Biochemist: The target is a ribosomal L7Ae/L30e/S12e/Gadd45 family protein from Veillonella: MNEDKILNLLGLAQRAGKVISGDFIVEKAIKRKEPKLVLLAGDCAANNEKKYTQLAETHQIPFHSIANKEALGTAIGKEVRVVVAVLDDGFAKAILKEIDR

The starting binder is a nanobody, numbered sequentially along its chain: QVQLQESGGGLVQAGGSLRLSCAASGTISSILLMGWYRQAPGKERELVAGIDWSGIAYYADSVKSRFTISRDNAKNTVYLQMNSLKPEDTAVYYCAARTVIDFNKKYWGQGTQVTVSS

Structure prediction before any mutation:
Amino acid sequence: MNEDKILNLLGLAQRAGKVISGDFIVEKAIKRKEPKLVLLAGDCAANNEKKYTQLAETHQIPFHSIANKEALGTAIGKEVRVVVAVLDDGFAKAILKEIDR
Amino acid sequence: QVQLQESGGGLVQAGGSLRLSCAASGTISSILLMGWYRQAPGKERELVAGIDWSGIAYYADSVKSRFTISRDNAKNTVYLQMNSLKPEDTAVYYCAARTVIDFNKKYWGQGTQVTVSS
């Protein structure tokens, strides 16, 4: 796994308008099955981890724990972010390939 | 919690085809991704192909256009159709799965040998 490359791809996806972020926004999108990939900060609270684990299982959306809240926010040009979602198949495939490498 | 069983390996001549299967059992509702990896002697295990629950597939560059990954959700099985096989495709092929419950960990099958003779 190359975290720097994944974070760079996430930044490109954000600039292309293919990323949403934030606890409330991402939860709503998962319930509508909109995300193609969900990334959770590695330093998130246990409540966040349990919540998104259950949401991802229920809605069958791939998700991974990566980096930390500060790094996720910085990658997409925003403040600290617990969770981010990728809405595009192409970016999701590229990121999943780097996670699985 | 997840058990993976590969099948379909064997000996084949260069230019031939094989179809690998991987049947998943156990807590299969938690599986988000399945994939195939391979390891040749003296080399590191490498990703061959992966597929998510919705059918989105991704491939290593070395096998793109020659290999196709697919899944049958009713049978909880993924397949790797390998066409135009080359001697360099010779390896042990492993099925792997990622689950929502243990999202940083892969579950592995025991592997199946694929040997491509010239």

Structural biologist: Every structure and binding outcome here is computed rather than measured.

Biochemist: How would you categorise the binder's phenylalanine 103 to isoleucine: affinity-enhancing, reducing or neutral?

Structural biologist: Neutral, by prediction. In CDR3, Phe103 packs against the target's Glu49, Phe63 and Ser65. Isoleucine keeps Phe63 and trades the others for His64, so a smaller hydrophobic group seems sufficient. The starting design remains the current lead.

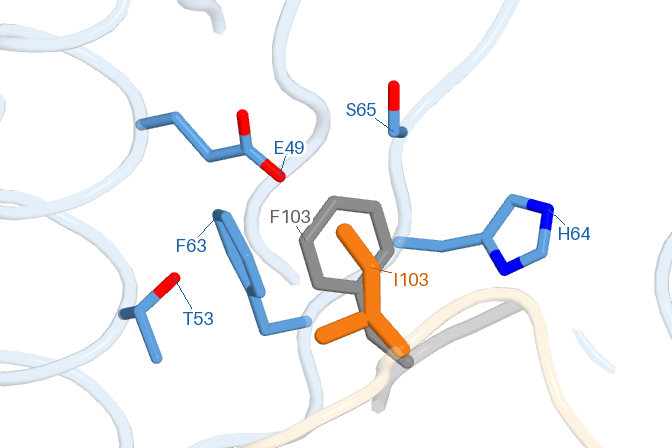
Phenylalanine 103 to isoleucine near target Glu49, Phe63, His64 and Ser65, with the old side chain gray, the new orange and target residues blue. Dashes in these pictures mark polar contacts in a single prediction; the description keeps to bonds found in a majority of the models.

Biochemist: Tyrosine 58 to phenylalanine with valine 100 to isoleucine beats the current lead. Agree or disagree?

Structural biologist: Disagree; predicted binding is far worse, with no reliable placement on the target. In the lead, CDR2's Tyr58 lies against target Leu96, Lys97 and Asp100, hydrogen-bonding to that aspartate. CDR3's Val100 contacts target Thr53, Ala56, Glu57 and Phe63. Either replacement could be responsible.

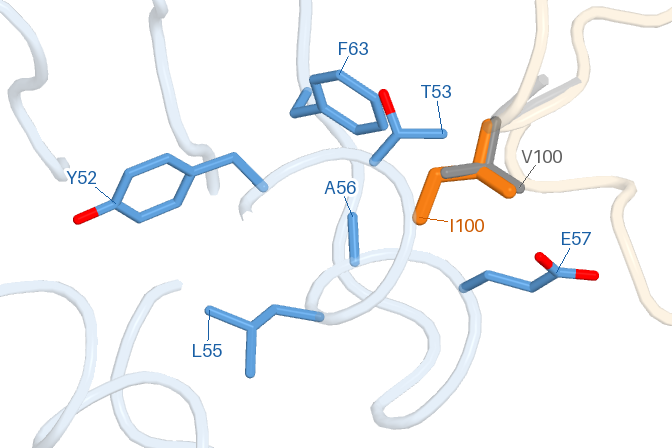
Valine 100 to isoleucine, overlaid on the earlier pose near target Thr53, Ala56, Glu57 and Phe63.

Biochemist: If the binder carries tyrosine 58 to histidine and valine 100 to asparagine, does binding strengthen?

Structural biologist: No, it is expected to stay about the same, so the lead stands. Histidine, a ring with polar nitrogens, keeps tyrosine's packing and its hydrogen bond to target Asp100. The binder's Asn100 touches only target Thr53, without evident cost to the pair.

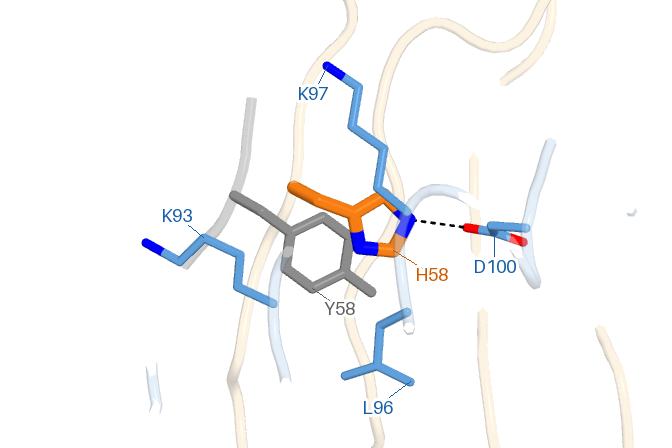
Tyrosine 58 to histidine beside target Leu96, Lys97 and Asp100.

Biochemist: Is tryptophan 53 to asparagine better, worse or the same?

Structural biologist: Better in the prediction, and it becomes the current lead. Trp53 in CDR2 rests on target Gln60 and hydrogen-bonds to its backbone. Asparagine keeps both interactions and adds a bond to the glutamine's side chain, suggesting that a small amide suits this polar neighbour.

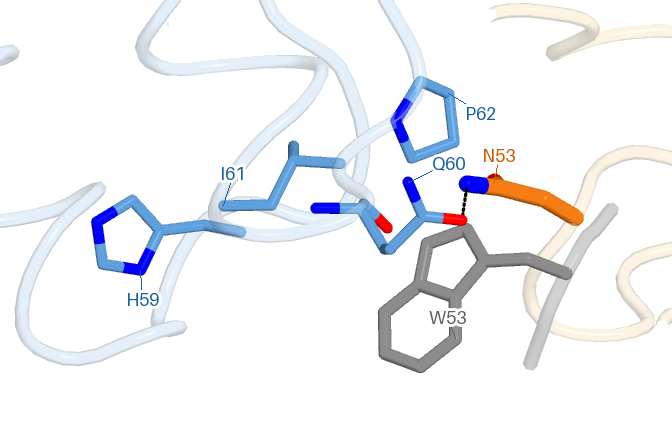
Tryptophan 53 to asparagine near target Gln60 and Pro62.

Biochemist: My colleague thinks leucine 32 to methionine with tyrosine 58 to lysine binds more poorly. Is that true?

Structural biologist: Yes, far more poorly by prediction, and the binding position becomes uncertain. CDR1's Leu32 normally packs on target Pro62 and Phe63. Methionine stays hydrophobic, while lysine removes a ring and puts positive charge near target Lys97. I suspect the lysine, but neither is isolated.

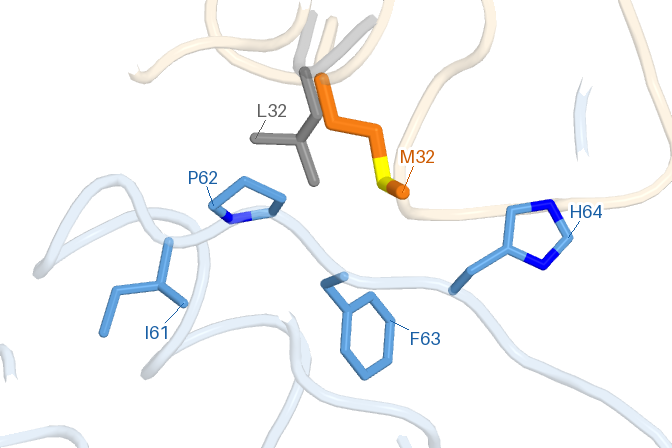
Leucine 32 to methionine, overlaid on the earlier pose near target Pro62 and Phe63.

Biochemist: Is binding lower or higher after aspartate 52 to leucine and arginine 98 to lysine?

Structural biologist: Neither; it is modelled as essentially unchanged, and we keep the lead. In CDR2, Leu52 retains aspartate's contact with target Pro62 and adds Leu96. In CDR3, Lys98 contacts and hydrogen-bonds to target His64, giving up arginine's salt bridge to Asp100 and bond to Ile99's backbone. The binder's Leu33 and Asn53 also lose interactions, so gains and losses may cancel.

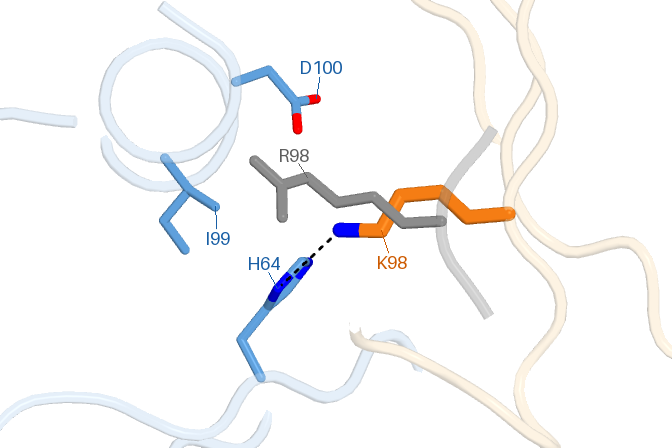
Arginine 98 to lysine beside target His64, Ile99 and Asp100.

Biochemist: Which category fits aspartate 52 to serine with tyrosine 58 to phenylalanine?

Structural biologist: Strongly affinity-reducing, as computed, with no dependable complex. Serine shortens the side chain facing target Pro62, and phenylalanine lacks a hydroxyl to offer target Asp100. Phenylalanine recurring in poor designs is suggestive, though not proof.

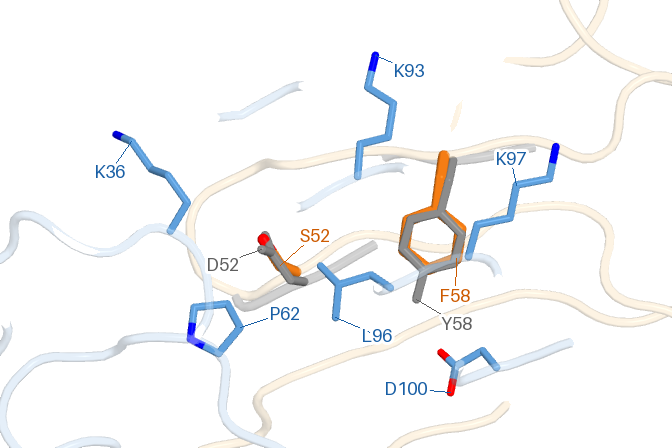
Aspartate 52 to serine and tyrosine 58 to phenylalanine near target Pro62, Leu96, Lys97 and Asp100.

Biochemist: I claim asparagine 104 to serine makes a better binder. Do you agree?

Structural biologist: I disagree; predicted binding is about equal, leaving the lead in place. CDR3's Asn104 only grazes target Ser65, and serine makes no lasting contact, so there is probably little to lose.

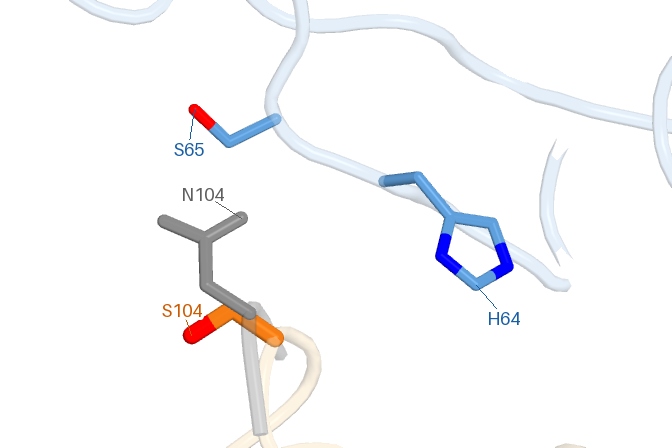
Asparagine 104 to serine near target His64 and Ser65.

Biochemist: Would tyrosine 58 to phenylalanine and valine 100 to isoleucine strengthen binding, now that the lead carries Asn53?

Structural biologist: No, it is predicted to weaken sharply, again without a trustworthy arrangement. The binder's Val100 touches only target Thr53 in this lead, but Tyr58 still bonds to target Asp100. Asn53 does not rescue the pair.

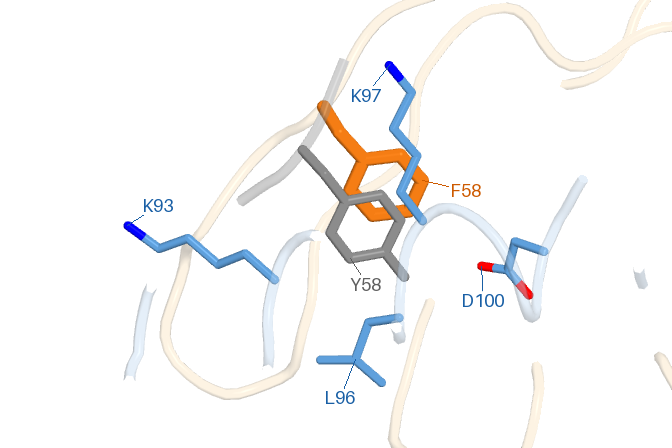
Tyrosine 58 to phenylalanine beside target Leu96, Lys97 and Asp100.

Biochemist: How does isoleucine 56 to phenylalanine compare with the current lead?

Structural biologist: Worse, by prediction. CDR2's Ile56 packs against target Asp89 and Lys93; phenylalanine keeps only Lys93. The binder also loses Asp52's contact with Pro62, Asn53's side-chain bond to Gln60 and Tyr58's contact with Leu96. The larger ring may displace the loop.

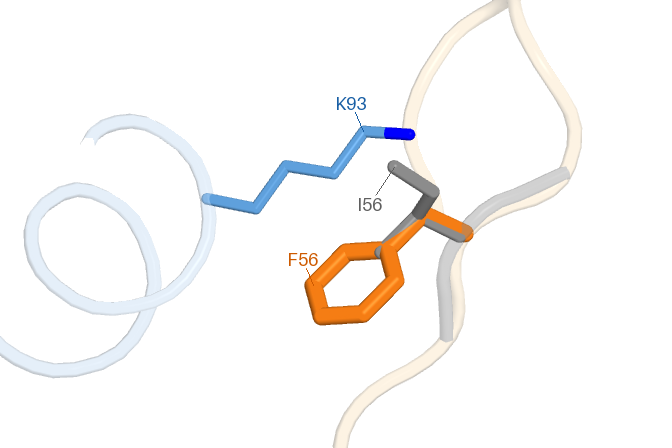
Isoleucine 56 to phenylalanine beside target Lys93, with the old binder overlaid on the new pose.

Biochemist: Is my colleague right that tyrosine 58 to phenylalanine alone binds more poorly?

Structural biologist: Yes, predicted binding is much poorer, and no convincing complex forms. Only the hydroxyl is removed, which points to the hydrogen bond with target Asp100 as crucial. This replacement could by itself explain the earlier pairs containing it.

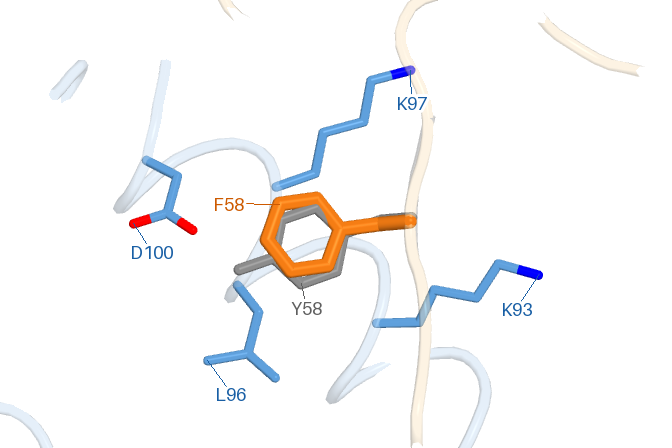
Tyrosine 58 to phenylalanine, overlaid on the earlier pose near target Leu96, Lys97 and Asp100.

Biochemist: Does binding go down or up with isoleucine 56 to proline?

Structural biologist: Far down in the model, with no settled position. Proline restricts the backbone and lacks an amide hydrogen, so it may distort CDR2 as well as shorten the side chain reaching target Asp89 and Lys93.

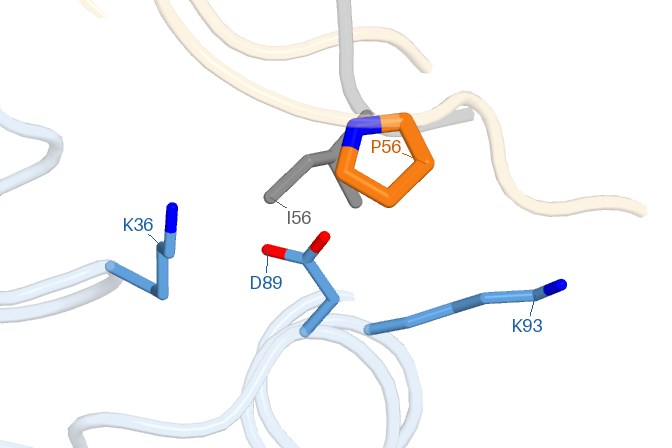
Isoleucine 56 to proline, overlaid on the earlier pose near target Asp89 and Lys93.

Biochemist: How do you classify leucine 32 to tyrosine with tyrosine 58 to phenylalanine?

Structural biologist: As heavily affinity-reducing in the prediction, with no reliable docking. Tyr32 adds bulk where leucine meets target Pro62 and Phe63, but Phe58 alone does comparable damage, so we learn little about position 32.

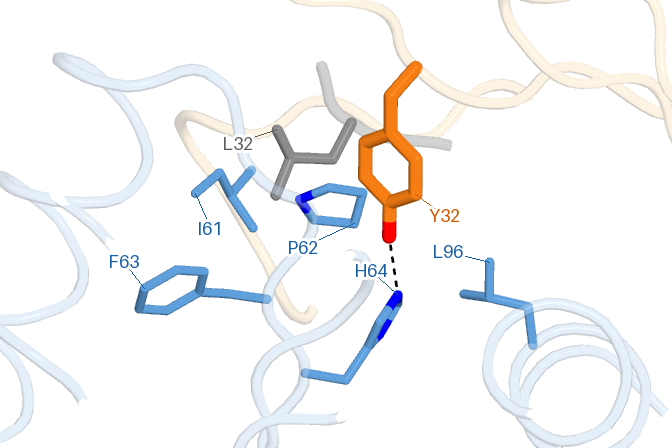
Leucine 32 to tyrosine near target Pro62, Phe63 and His64.

Biochemist: Serine 30 to tyrosine with tyrosine 58 to glycine improves on the lead. Agree?

Structural biologist: No, it is expected to bind far worse, and its placement is unresolved. CDR1's Ser30 touches target Glu57 in the lead, and tyrosine's effect there is unknown. Glycine removes both the ring and the hydroxyl at 58, making it the likelier cause.

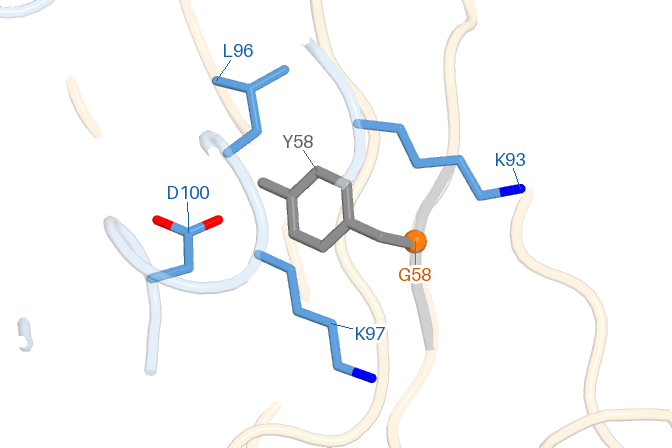
Tyrosine 58 to glycine, overlaid on the earlier pose near target Leu96, Lys97 and Asp100.

Biochemist: With tyrosine 58 to glutamate, would binding get stronger?

Structural biologist: No, modelled binding weakens greatly, leaving no credible complex. Glutamate might attract target Lys97, but it probably repels target Asp100 and offers no ring to cover Leu96.

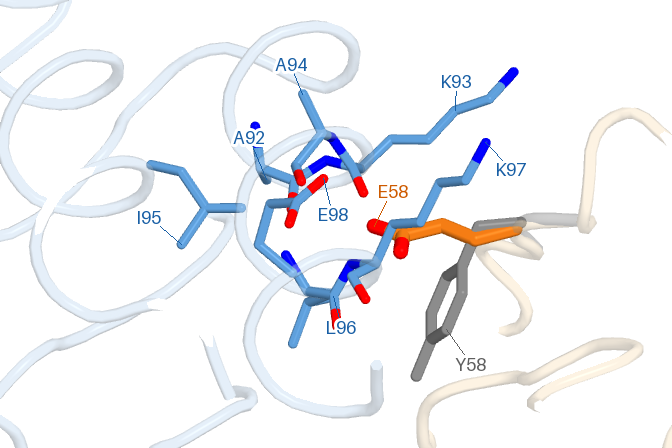
Tyrosine 58 to glutamate, overlaid on the earlier pose near target Lys93, Leu96 and Lys97.

Biochemist: Is serine 30 to arginine better, worse or the same?

Structural biologist: About the same by prediction, so the lead is unchanged. Arginine keeps serine's contact with target Glu57, bonds to its backbone and reaches Gln60, but forms no salt bridge. The binder's Leu32 loses target Pro62, perhaps offsetting the gains.

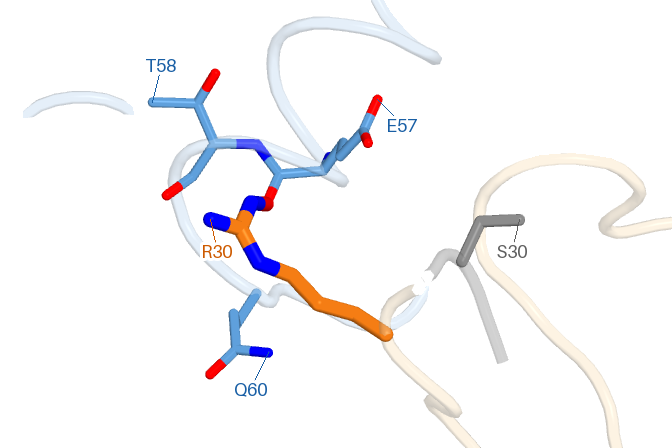
Serine 30 to arginine near target Glu57, Thr58 and Gln60.

Biochemist: My colleague expects tyrosine 58 to tryptophan to bind more poorly. What is your view?

Structural biologist: The prediction agrees: far more poorly, with no well-defined placement. Tryptophan is aromatic and can donate a hydrogen bond, as tyrosine and histidine can, so its bulk or donor geometry presumably fits badly beside target Asp100.

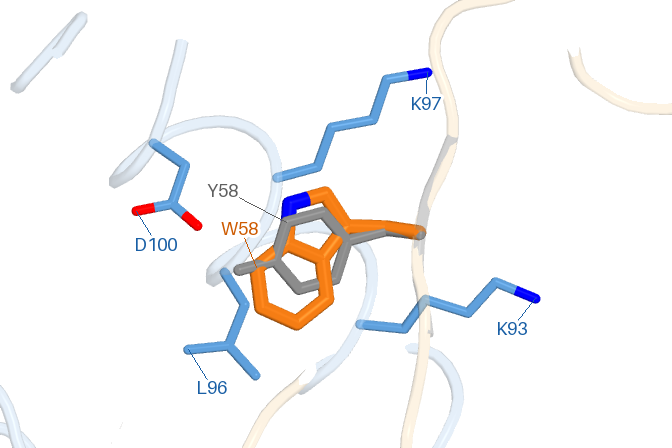
Tyrosine 58 to tryptophan, overlaid on the earlier pose near target Leu96, Lys97 and Asp100.

Biochemist: Is binding lower or higher after aspartate 52 to alanine and valine 100 to isoleucine?

Structural biologist: Higher, as computed, making this the current lead. Alanine keeps target Pro62 while shedding a charge, and isoleucine extends from target Thr53 to Glu57 and Phe63. The binder's Ser54 gains Pro62, although Leu32 loses it and Asn53 loses its bond to Gln60's backbone. Better nonpolar packing is plausible, but neither replacement can take sole credit.

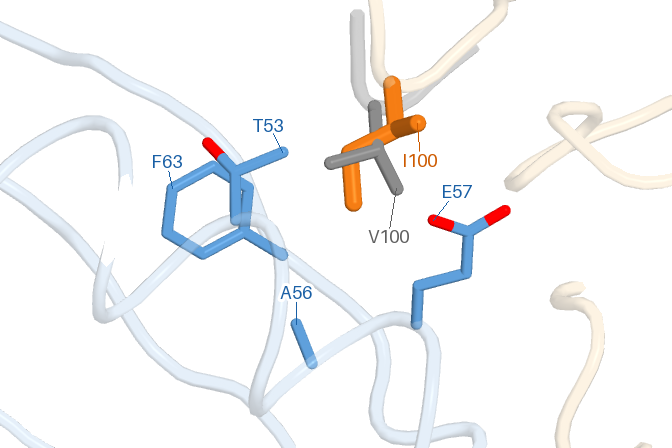
Valine 100 to isoleucine among target Thr53, Ala56, Glu57 and Phe63.

Biochemist: And serine 54 to asparagine: enhancing, reducing or neutral?

Structural biologist: Strongly affinity-enhancing by prediction, so it becomes the lead. This CDR2 asparagine keeps target Pro62 and hydrogen-bonds to the backbone of target Lys36, probably thanks to its longer reach. The binder's Ser30 also gains packing and a hydrogen bond with Glu57, and Asn53 gains Pro62, while Arg98 loses packing on His64.

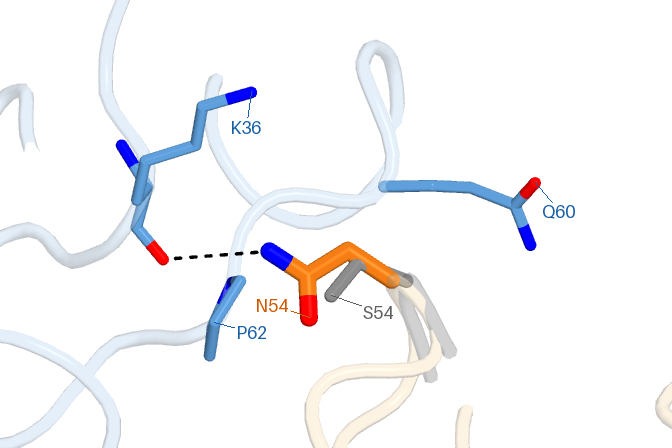
Serine 54 to asparagine near target Lys36, Gln60 and Pro62.

Biochemist: Which design is best overall?

Structural biologist: That one, carrying Ala52, Asn53, Asn54 and Ile100. It has a confidently modelled interface and is predicted to bind far better than the start. Its sequence is: QVQLQESGGGLVQAGGSLRLSCAASGTISSILLMGWYRQAPGKERELVAGIANNGIAYYADSVKSRFTISRDNAKNTVYLQMNSLKPEDTAVYYCAARTIIDFNKKYWGQGTQVTVSS

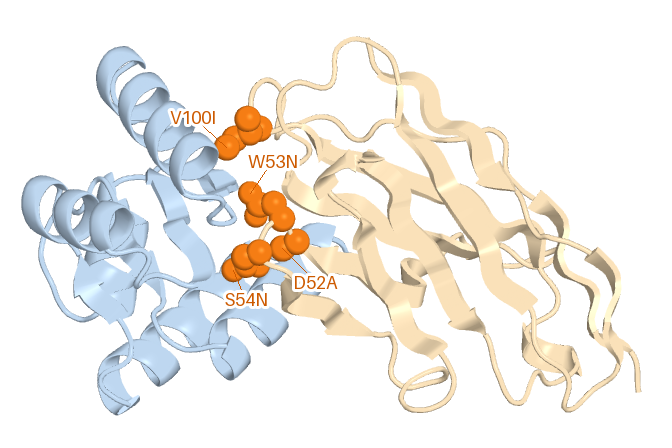
The final complex, with the target pale blue, the binder pale orange and side chains differing from the start as orange spheres.

Biochemist: So what does this target want from a binder?

Structural biologist: The predictions favor a hydrogen-bonding ring at binder position 58, against target Leu96, Lys97 and Asp100: tyrosine, or histidine in the one pair tried. The binder's Tyr37, Leu47, Arg98 and Lys106 also engage that aspartate, while Tyr59 and Asp61 hold target Lys97.

Around target Pro62, they favor asparagines at binder positions 53 and 54, the latter reaching Lys36's backbone. Alanine at 52 and isoleucine at 100 are favored as a pair. Hydrophobic side chains at binder positions 32, 100 and 103 cover target Phe63, while positions 30 and 104 tolerate some change.

They favor keeping isoleucine at binder position 56 over phenylalanine or proline, and avoiding phenylalanine, tryptophan and glutamate at 58, probably along with lysine and glycine.